Designing a minibinder for the nitrite reductase small subunit

Our target is the nitrite reductase [NAD(P)H] small subunit from Pseudomonadota.

Target sequence: MKVCEKWTPVCATSDIPTRGARVIRRNGQDDIAVFRSGQGAVYAIVDKCPHKGGPLSAGLVHGASVTCPLHGMVIDLPTGQVQAPDEGCVRTIAVKIDQDRVCLNLDEGQ

Starting binder: SSEINAIRRMGYMILNFLSQGEGSNISDKDIEKMKKIVNKVAKEAAKKGRVDFSELLEKFKIFLEAIGDEELLKRFEEYVKSQ

Predicted starting complex, target first:
């Protein structure tokens, strides 16, 4: 039996500033930061830096990475991997673009 | 250290202002270079045991002048003045 995929529209791509983020709040769960890179690619990750939980949504976006505003940890947006020498990872959320609508798979990763 | 954090906070705040939005001409490569400037100034502040934002601002200004984008430099100067 196929798993029923659930894509939740959360905003238009134009609602996300270039090199900025929009925060999606979830009841009882961590917030999601939805980023738009300088090239227009859209990424979604849990809005919580692995080090001390700072909001990655306030971070500095460069290329396909975000630098945490608190301690300068660099997270790769497509994978959620933290750049060496720091350690950790951030959960990514699946994104698709449907006619300029940003849709997230919110059932992923709980 | 508190000196590293203070310099980093100011530098990243300025960089976020300059880099976000459709009107930005600053490249990803230039953002990374300015981030390196922030980190270098932060290390020096920690060695001195004091925070001097004017060094960061001067180095940012010199870098932005070298880019040659008059509008970007104007935005930087206006933002710093308003802070």
């Amino acid at each position: 039996m196929k798993v029923c995929e659930k894509w939740t529209p959360v905003c238009a791509t134009s609602d996300i500033p270039t090199r900025g983020a929009r925060v999606i709040r979830r009841n009882g769960q961590d917030d999601i930061a939805v980023f738009r890179s300088g090239q227009g690619a859209v990424y979604a990750i849990v809005d919580k830096c692995p080090h001390k939980g700072g909001p990655l949504s306030a971070g500095l976006v460069h290329g396909a990475s975000v630098t945490c505003p608190l301690h300068g940890m660099v997270i790769d947006l497509p994978t959620g991997q933290v750049q060496a020498p720091d350690e950790g990872c951030v959960r990514t959320i699946a994104v698709k673009i449907d006619q300029d609508r940003v849709c997230l798979n919110l059932d992923e990763g709980q | 250290s508190s000196e590293i954090n203070a310099i980093r906070r100011m530098g990243y705040m300025i960089l976020n202002f300059l880099s976000q939005g459709e009107g930005s001409n600053i490249s990803d490569k230039d953002i990374e270079k300015m981030k390196k400037i922030v980190n270098k100034v932060a290390k020096e502040a920690a060695k001195k045991g004091r925070v001097d934002f004017s060094e960061l601002l001067e180095k940012f200004k010199i870098f932005l002048e070298a880019i040659g984008d008059e509008e970007l430099l104007k935005r930087f100067e206006e933002y710093v003045k308003s802070q």

Every structure and binding outcome here is predicted by computation rather than measured.

We begin with the binder edits N16→K + K35→I. Both original residues touch target L60; N16 also hydrogen-bonds to the target's A58 backbone, and K35 to its H62 and T67. The predicted interaction benefits. K16 keeps the backbone bond, while I35 rests against target L60 and H62. A nonpolar side chain may suit that patch, though either edit could be responsible. We carry both forward as the running best.

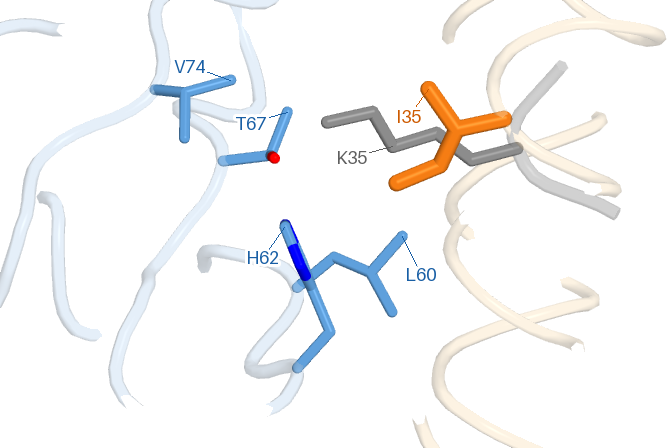
K35→I beside target L60, H62, T67 and V74, with the old side chain gray, the new orange and target residues blue. Here and below, any dashes link polar atoms that lie close in one sampled model; some don't hold up in repeat predictions, and the text doesn't count them.

Next comes Y12→Q + E32→Q. Y12, in the first helix, covers target L60, T67 and G72; E32, in the second, hydrogen-bonds to target H62. Against the running best, this variant likely loses on binding. Q32 keeps the bond, but Q12 only grazes the surface, so the missing aromatic ring may matter.

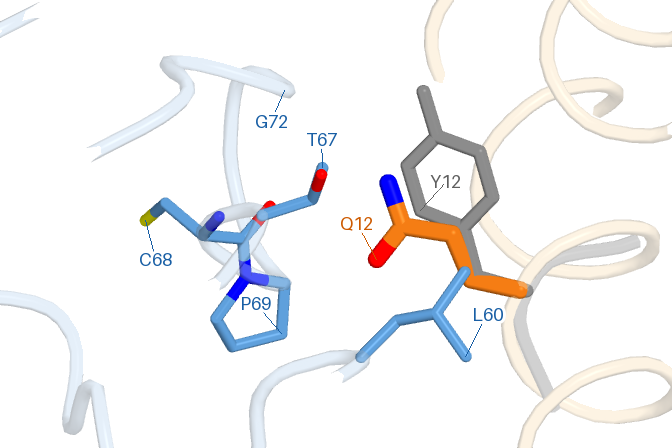
Y12→Q beside target L60, T67, P69 and G72.

Now take Q20→T + E71→K. In the binder's loop, Q20 hydrogen-bonds to the backbone of target T18 and R19; E71, in the fourth helix, makes no lasting contact. Predicted affinity increases. T20 retains the R19 bond, Y12 gains target P69, and K16 touches target L60 and shifts its bond to the G59 backbone. Threonine may let the binder settle better, though K71 could contribute. Both edits join the running best.

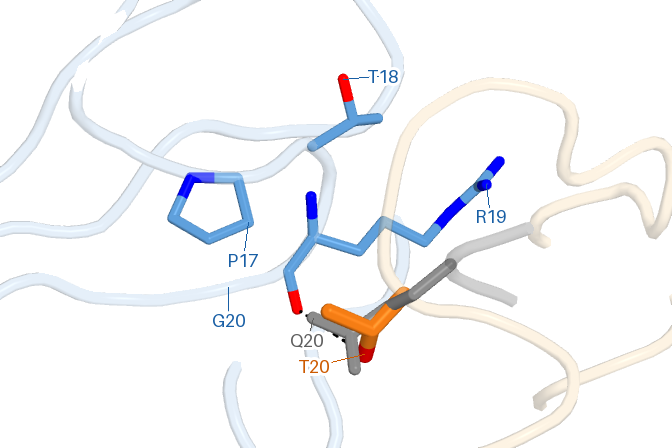
Q20→T beside target P17, T18, R19 and G20.

What about Y12→G + T20→I? Y12 covers the patch around target L60, and T20 bonds to target R19's backbone. The modelled interaction suffers greatly. Glycine scarcely reaches L60, and isoleucine touches R19 without the bond. Losing the ring and losing the hydroxyl could both be costly.

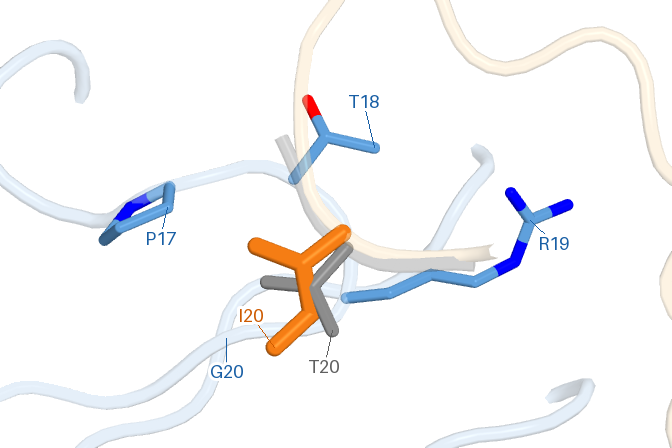
T20→I beside target P17, T18, R19 and G20.

With L15→A + E32→G, we change a first-helix contact with target L60 and the bond to target H62. This variant likely loses heavily on binding. A15 still meets L60, but K16 no longer does, and G32 has no stable contact. Smaller side chains probably cover less surface, and glycine may loosen the helix.

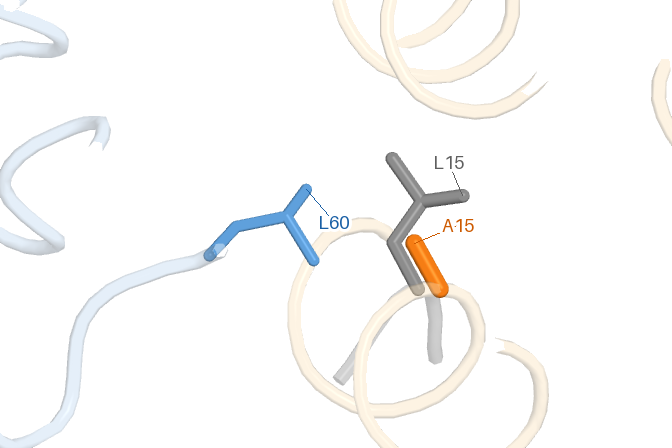
L15→A beside target L60.

In R9→K + L15→I, the arginine has no steady target partner, while the leucine leans on target L60. Affinity is expected to stay about the same. K9 stays clear, I15 meets L60, and K16 adds contact with target A58. Preserving charge and nonpolar bulk seems sufficient. We keep neither edit.

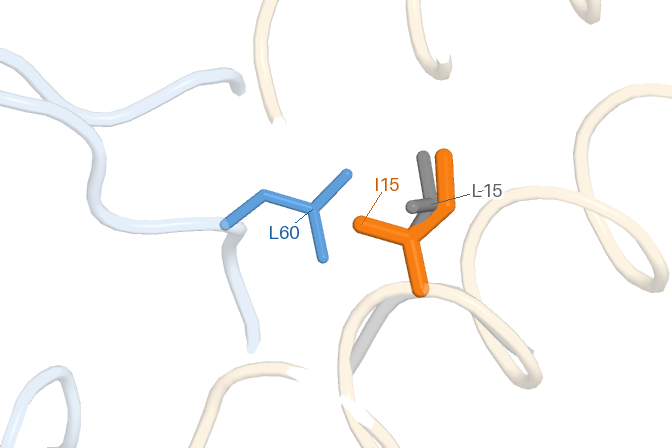
L15→I beside target L60.

Consider S27→Q + D28→P. Loop residue S27 brushes target R19; D28, in the second helix, forms a salt bridge with that arginine and bonds to target G63's backbone. The predicted interaction suffers badly. Q27 loses contact, and P28 touches target H62 and G63 with neither polar link. Binder I26 and I31 also release R19, suggesting that the aspartate helps hold it in place.

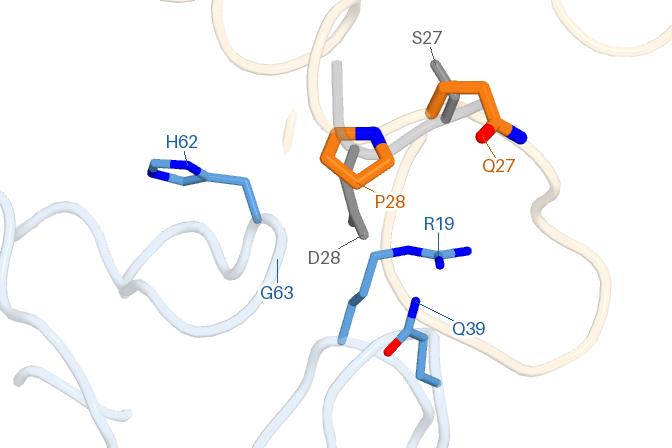
S27→Q + D28→P beside target R19, Q39, H62 and G63.

D28→T + I31→D changes that same aspartate and a helix neighbour lying against target R19 and H62. Against the running best, it likely loses on binding by a wide margin. The binder cannot be placed reliably, so its new contacts are unknown. Removing the salt bridge or burying a charge could be to blame.

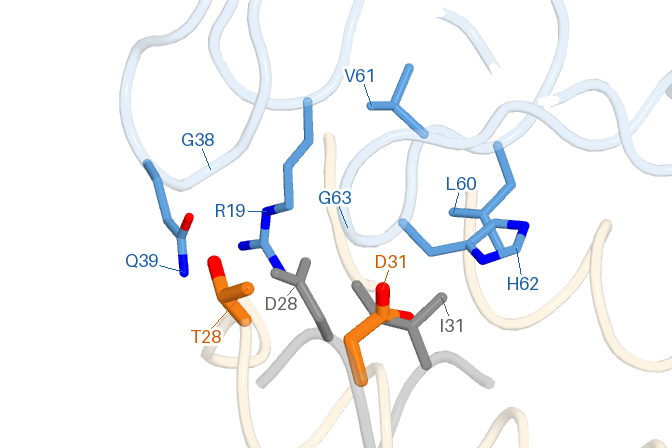
D28→T + I31→D beside target R19, L60, H62 and G63.

We turn to G21→A + E32→M. Loop residue G21 bonds backbone to backbone with target T18, and E32 bonds to target H62. Affinity will probably fall sharply in this prediction. M32 still touches H62, but both bonds vanish, as does T20's. The loop may need glycine's flexibility, and methionine cannot replace glutamate's polar group.

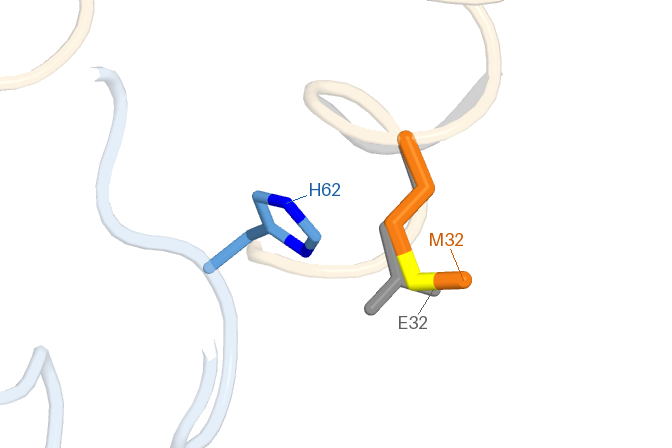
E32→M beside target H62.

T20→Y + S24→D alters two loop residues at target R19: T20 bonds to its backbone, and S24 skims it. The computed interaction suffers greatly. Y20 only brushes target T18 and R19, D24 loses contact, and Y12 leaves target L60. Perhaps the bulky ring shifts the binder.

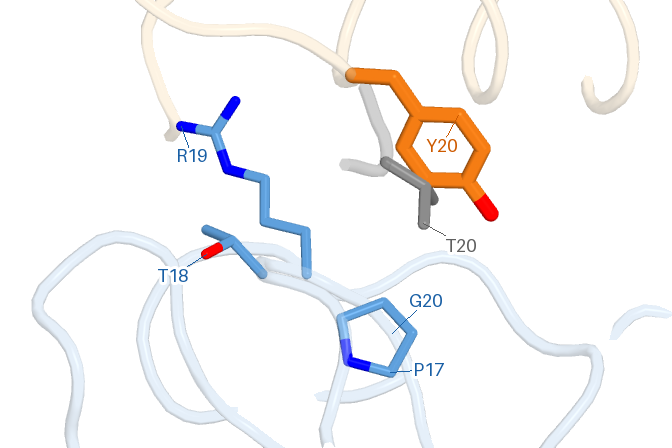
T20→Y beside target P17, T18, R19 and G20.

Next is K16→I + E32→Q, replacing the hydrogen-bond partners of target G59 and H62. This variant likely loses on binding. I16 touches target G59 and L60 without a bond, and Y12 slips off target L60 and P69. Q32 still bonds to H62, so the cost may lie in lysine's lost bond or either lost charge.

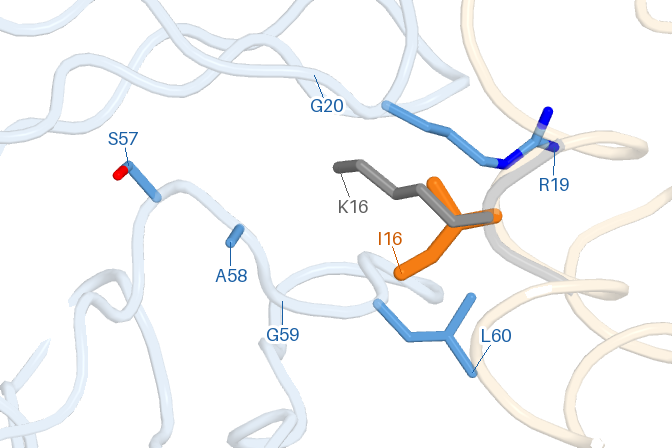
K16→I beside target A58, G59 and L60.

In I31→F + E32→Q, both original residues contact target H62, and I31 also meets target R19. Predicted affinity drops steeply. No trustworthy arrangement of the complex emerges, so contacts cannot tell us why. Phenylalanine may simply be too large for the space.

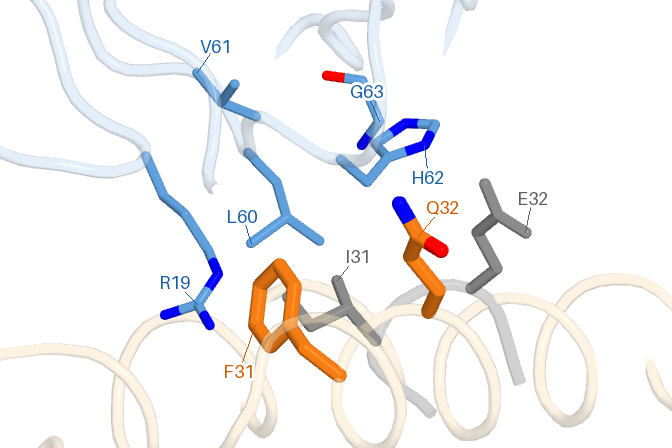
I31→F + E32→Q beside target R19, L60 and H62.

Now try I26→F + E32→L. Loop residue I26 bonds through its backbone to target R19, while E32 bonds to target H62. The modelled interaction suffers. F26 preserves the backbone bond, but L32 hardly reaches H62, which suggests that the polar contact matters.

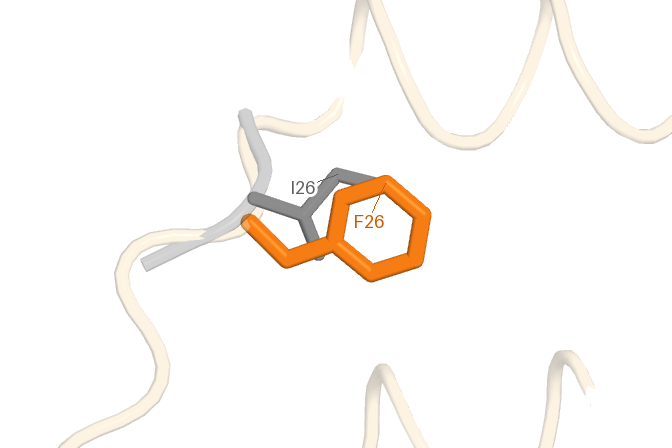
I26→F, with no target residue near enough to draw.

R8→H + L15→F takes us to the first helix, where R8 bonds to target L70's backbone and touches target H71, and L15 meets target L60. This variant likely loses substantially on binding. H8 merely grazes H71; F15 stays on L60, but K16 comes off it. Crowding by phenylalanine and histidine's weak contact are both plausible causes.

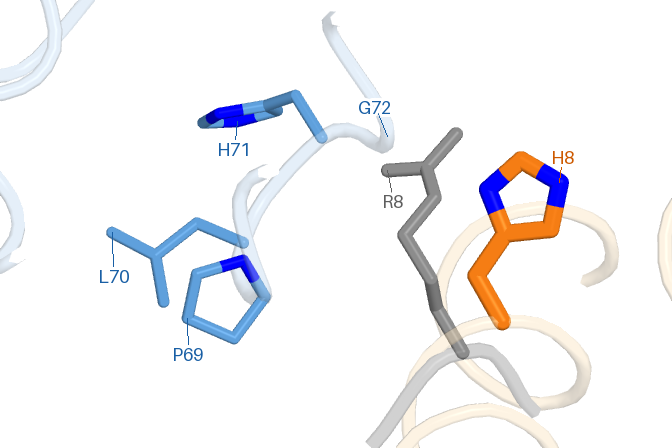
R8→H beside target P69, L70, H71 and G72.

K16→G + T20→V replaces the side chains bonding to the target backbone at G59 and R19. Affinity is expected to decrease. Both bonds give way to glancing contacts. Valine resembles threonine without its hydroxyl, so that group may matter, though we cannot separate it from the loss of lysine.

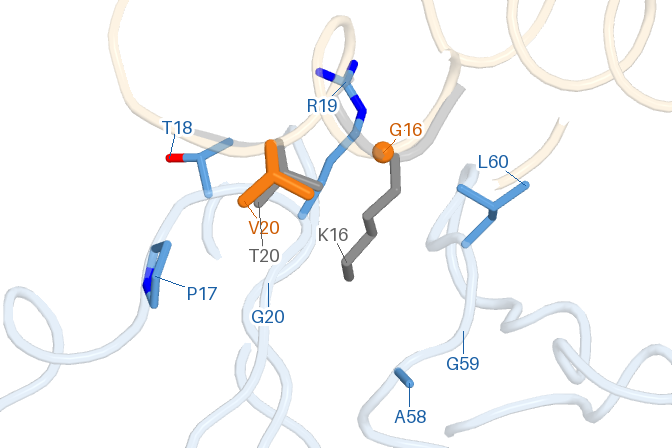
K16→G + T20→V beside target T18, R19, G59 and L60.

With K16→R + D28→S, we edit the partner of target G59 and the salt bridge to target R19. The predicted interaction suffers severely. R16 bonds instead to the backbone of target S57 and A58. S28 keeps the bond to target G63 but loses the bridge, again suggesting that the negative charge matters.

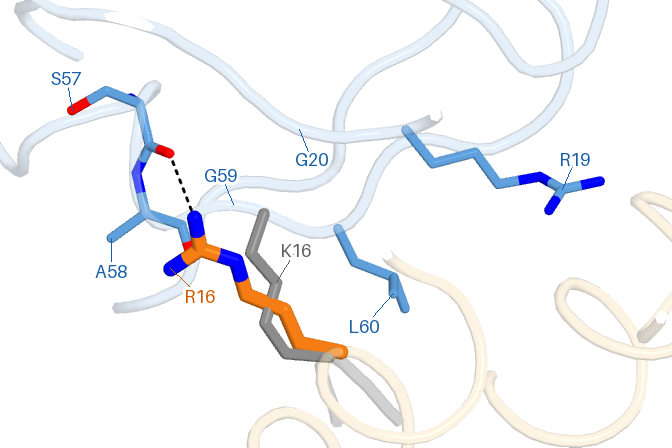
K16→R beside target S57, A58, G59 and L60.

Consider R8→L + S27→D. R8 engages target L70 and H71, while S27 lightly touches target R19. Against the running best, this variant likely ties on binding. L8 lies against H71 without the L70 bond, and D27 remains peripheral. That bond may be dispensable, unless aspartate compensates. Neither edit is kept.

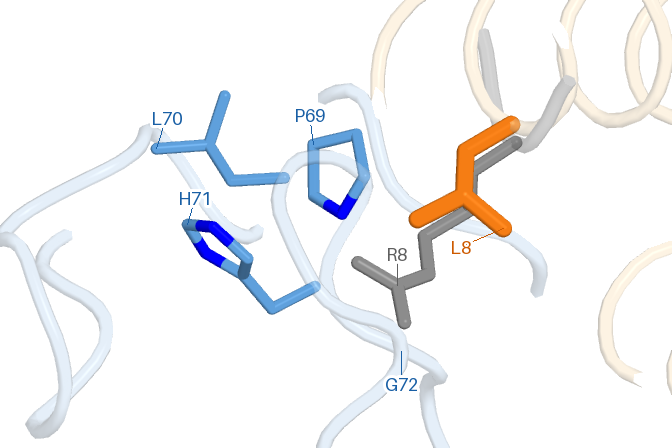
R8→L beside target P69, L70, H71 and G72.

Our overall best therefore carries N16→K + Q20→T + K35→I + E71→K. It is predicted to bind far better than the start, with a confidently modelled interface.

Final binder: SSEINAIRRMGYMILKFLSTGEGSNISDKDIEKMIKIVNKVAKEAAKKGRVDFSELLEKFKIFLEAIGDEKLLKRFEEYVKSQ

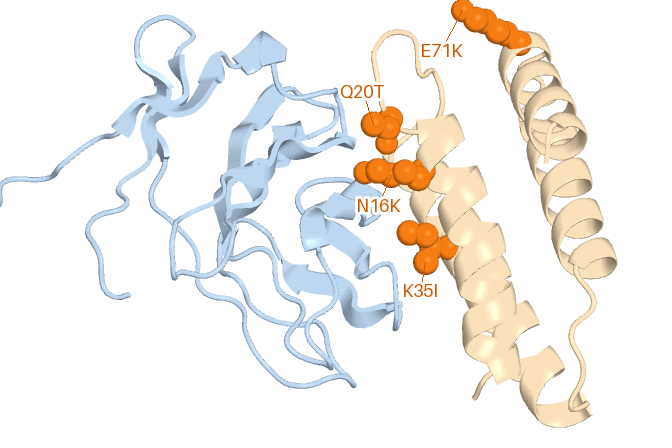
The final complex, with the target pale blue, the binder pale orange and changed side chains as orange spheres.

So what does this target want? Around its L60 and H62, the predictions favor nonpolar cover from the binder: aromatic Y12, leucine or isoleucine at 15, and isoleucines at 31 and 35. Around its T18 and R19, they favor negatively charged D28, the small hydroxyl-bearing T20, and backbone bonds from G21 and I26. Binder K16 and E32 supply polar links to target G59 and H62, while position 8 appears to accept arginine or leucine against target H71.

Because the edits come in pairs, these preferences remain inferences. Still, the predictions favor designs that avoid shrinking Y12, putting alanine or a ring at 15, placing a charge or ring at 31, replacing G21, or giving up the polar groups of K16, T20, D28 and E32.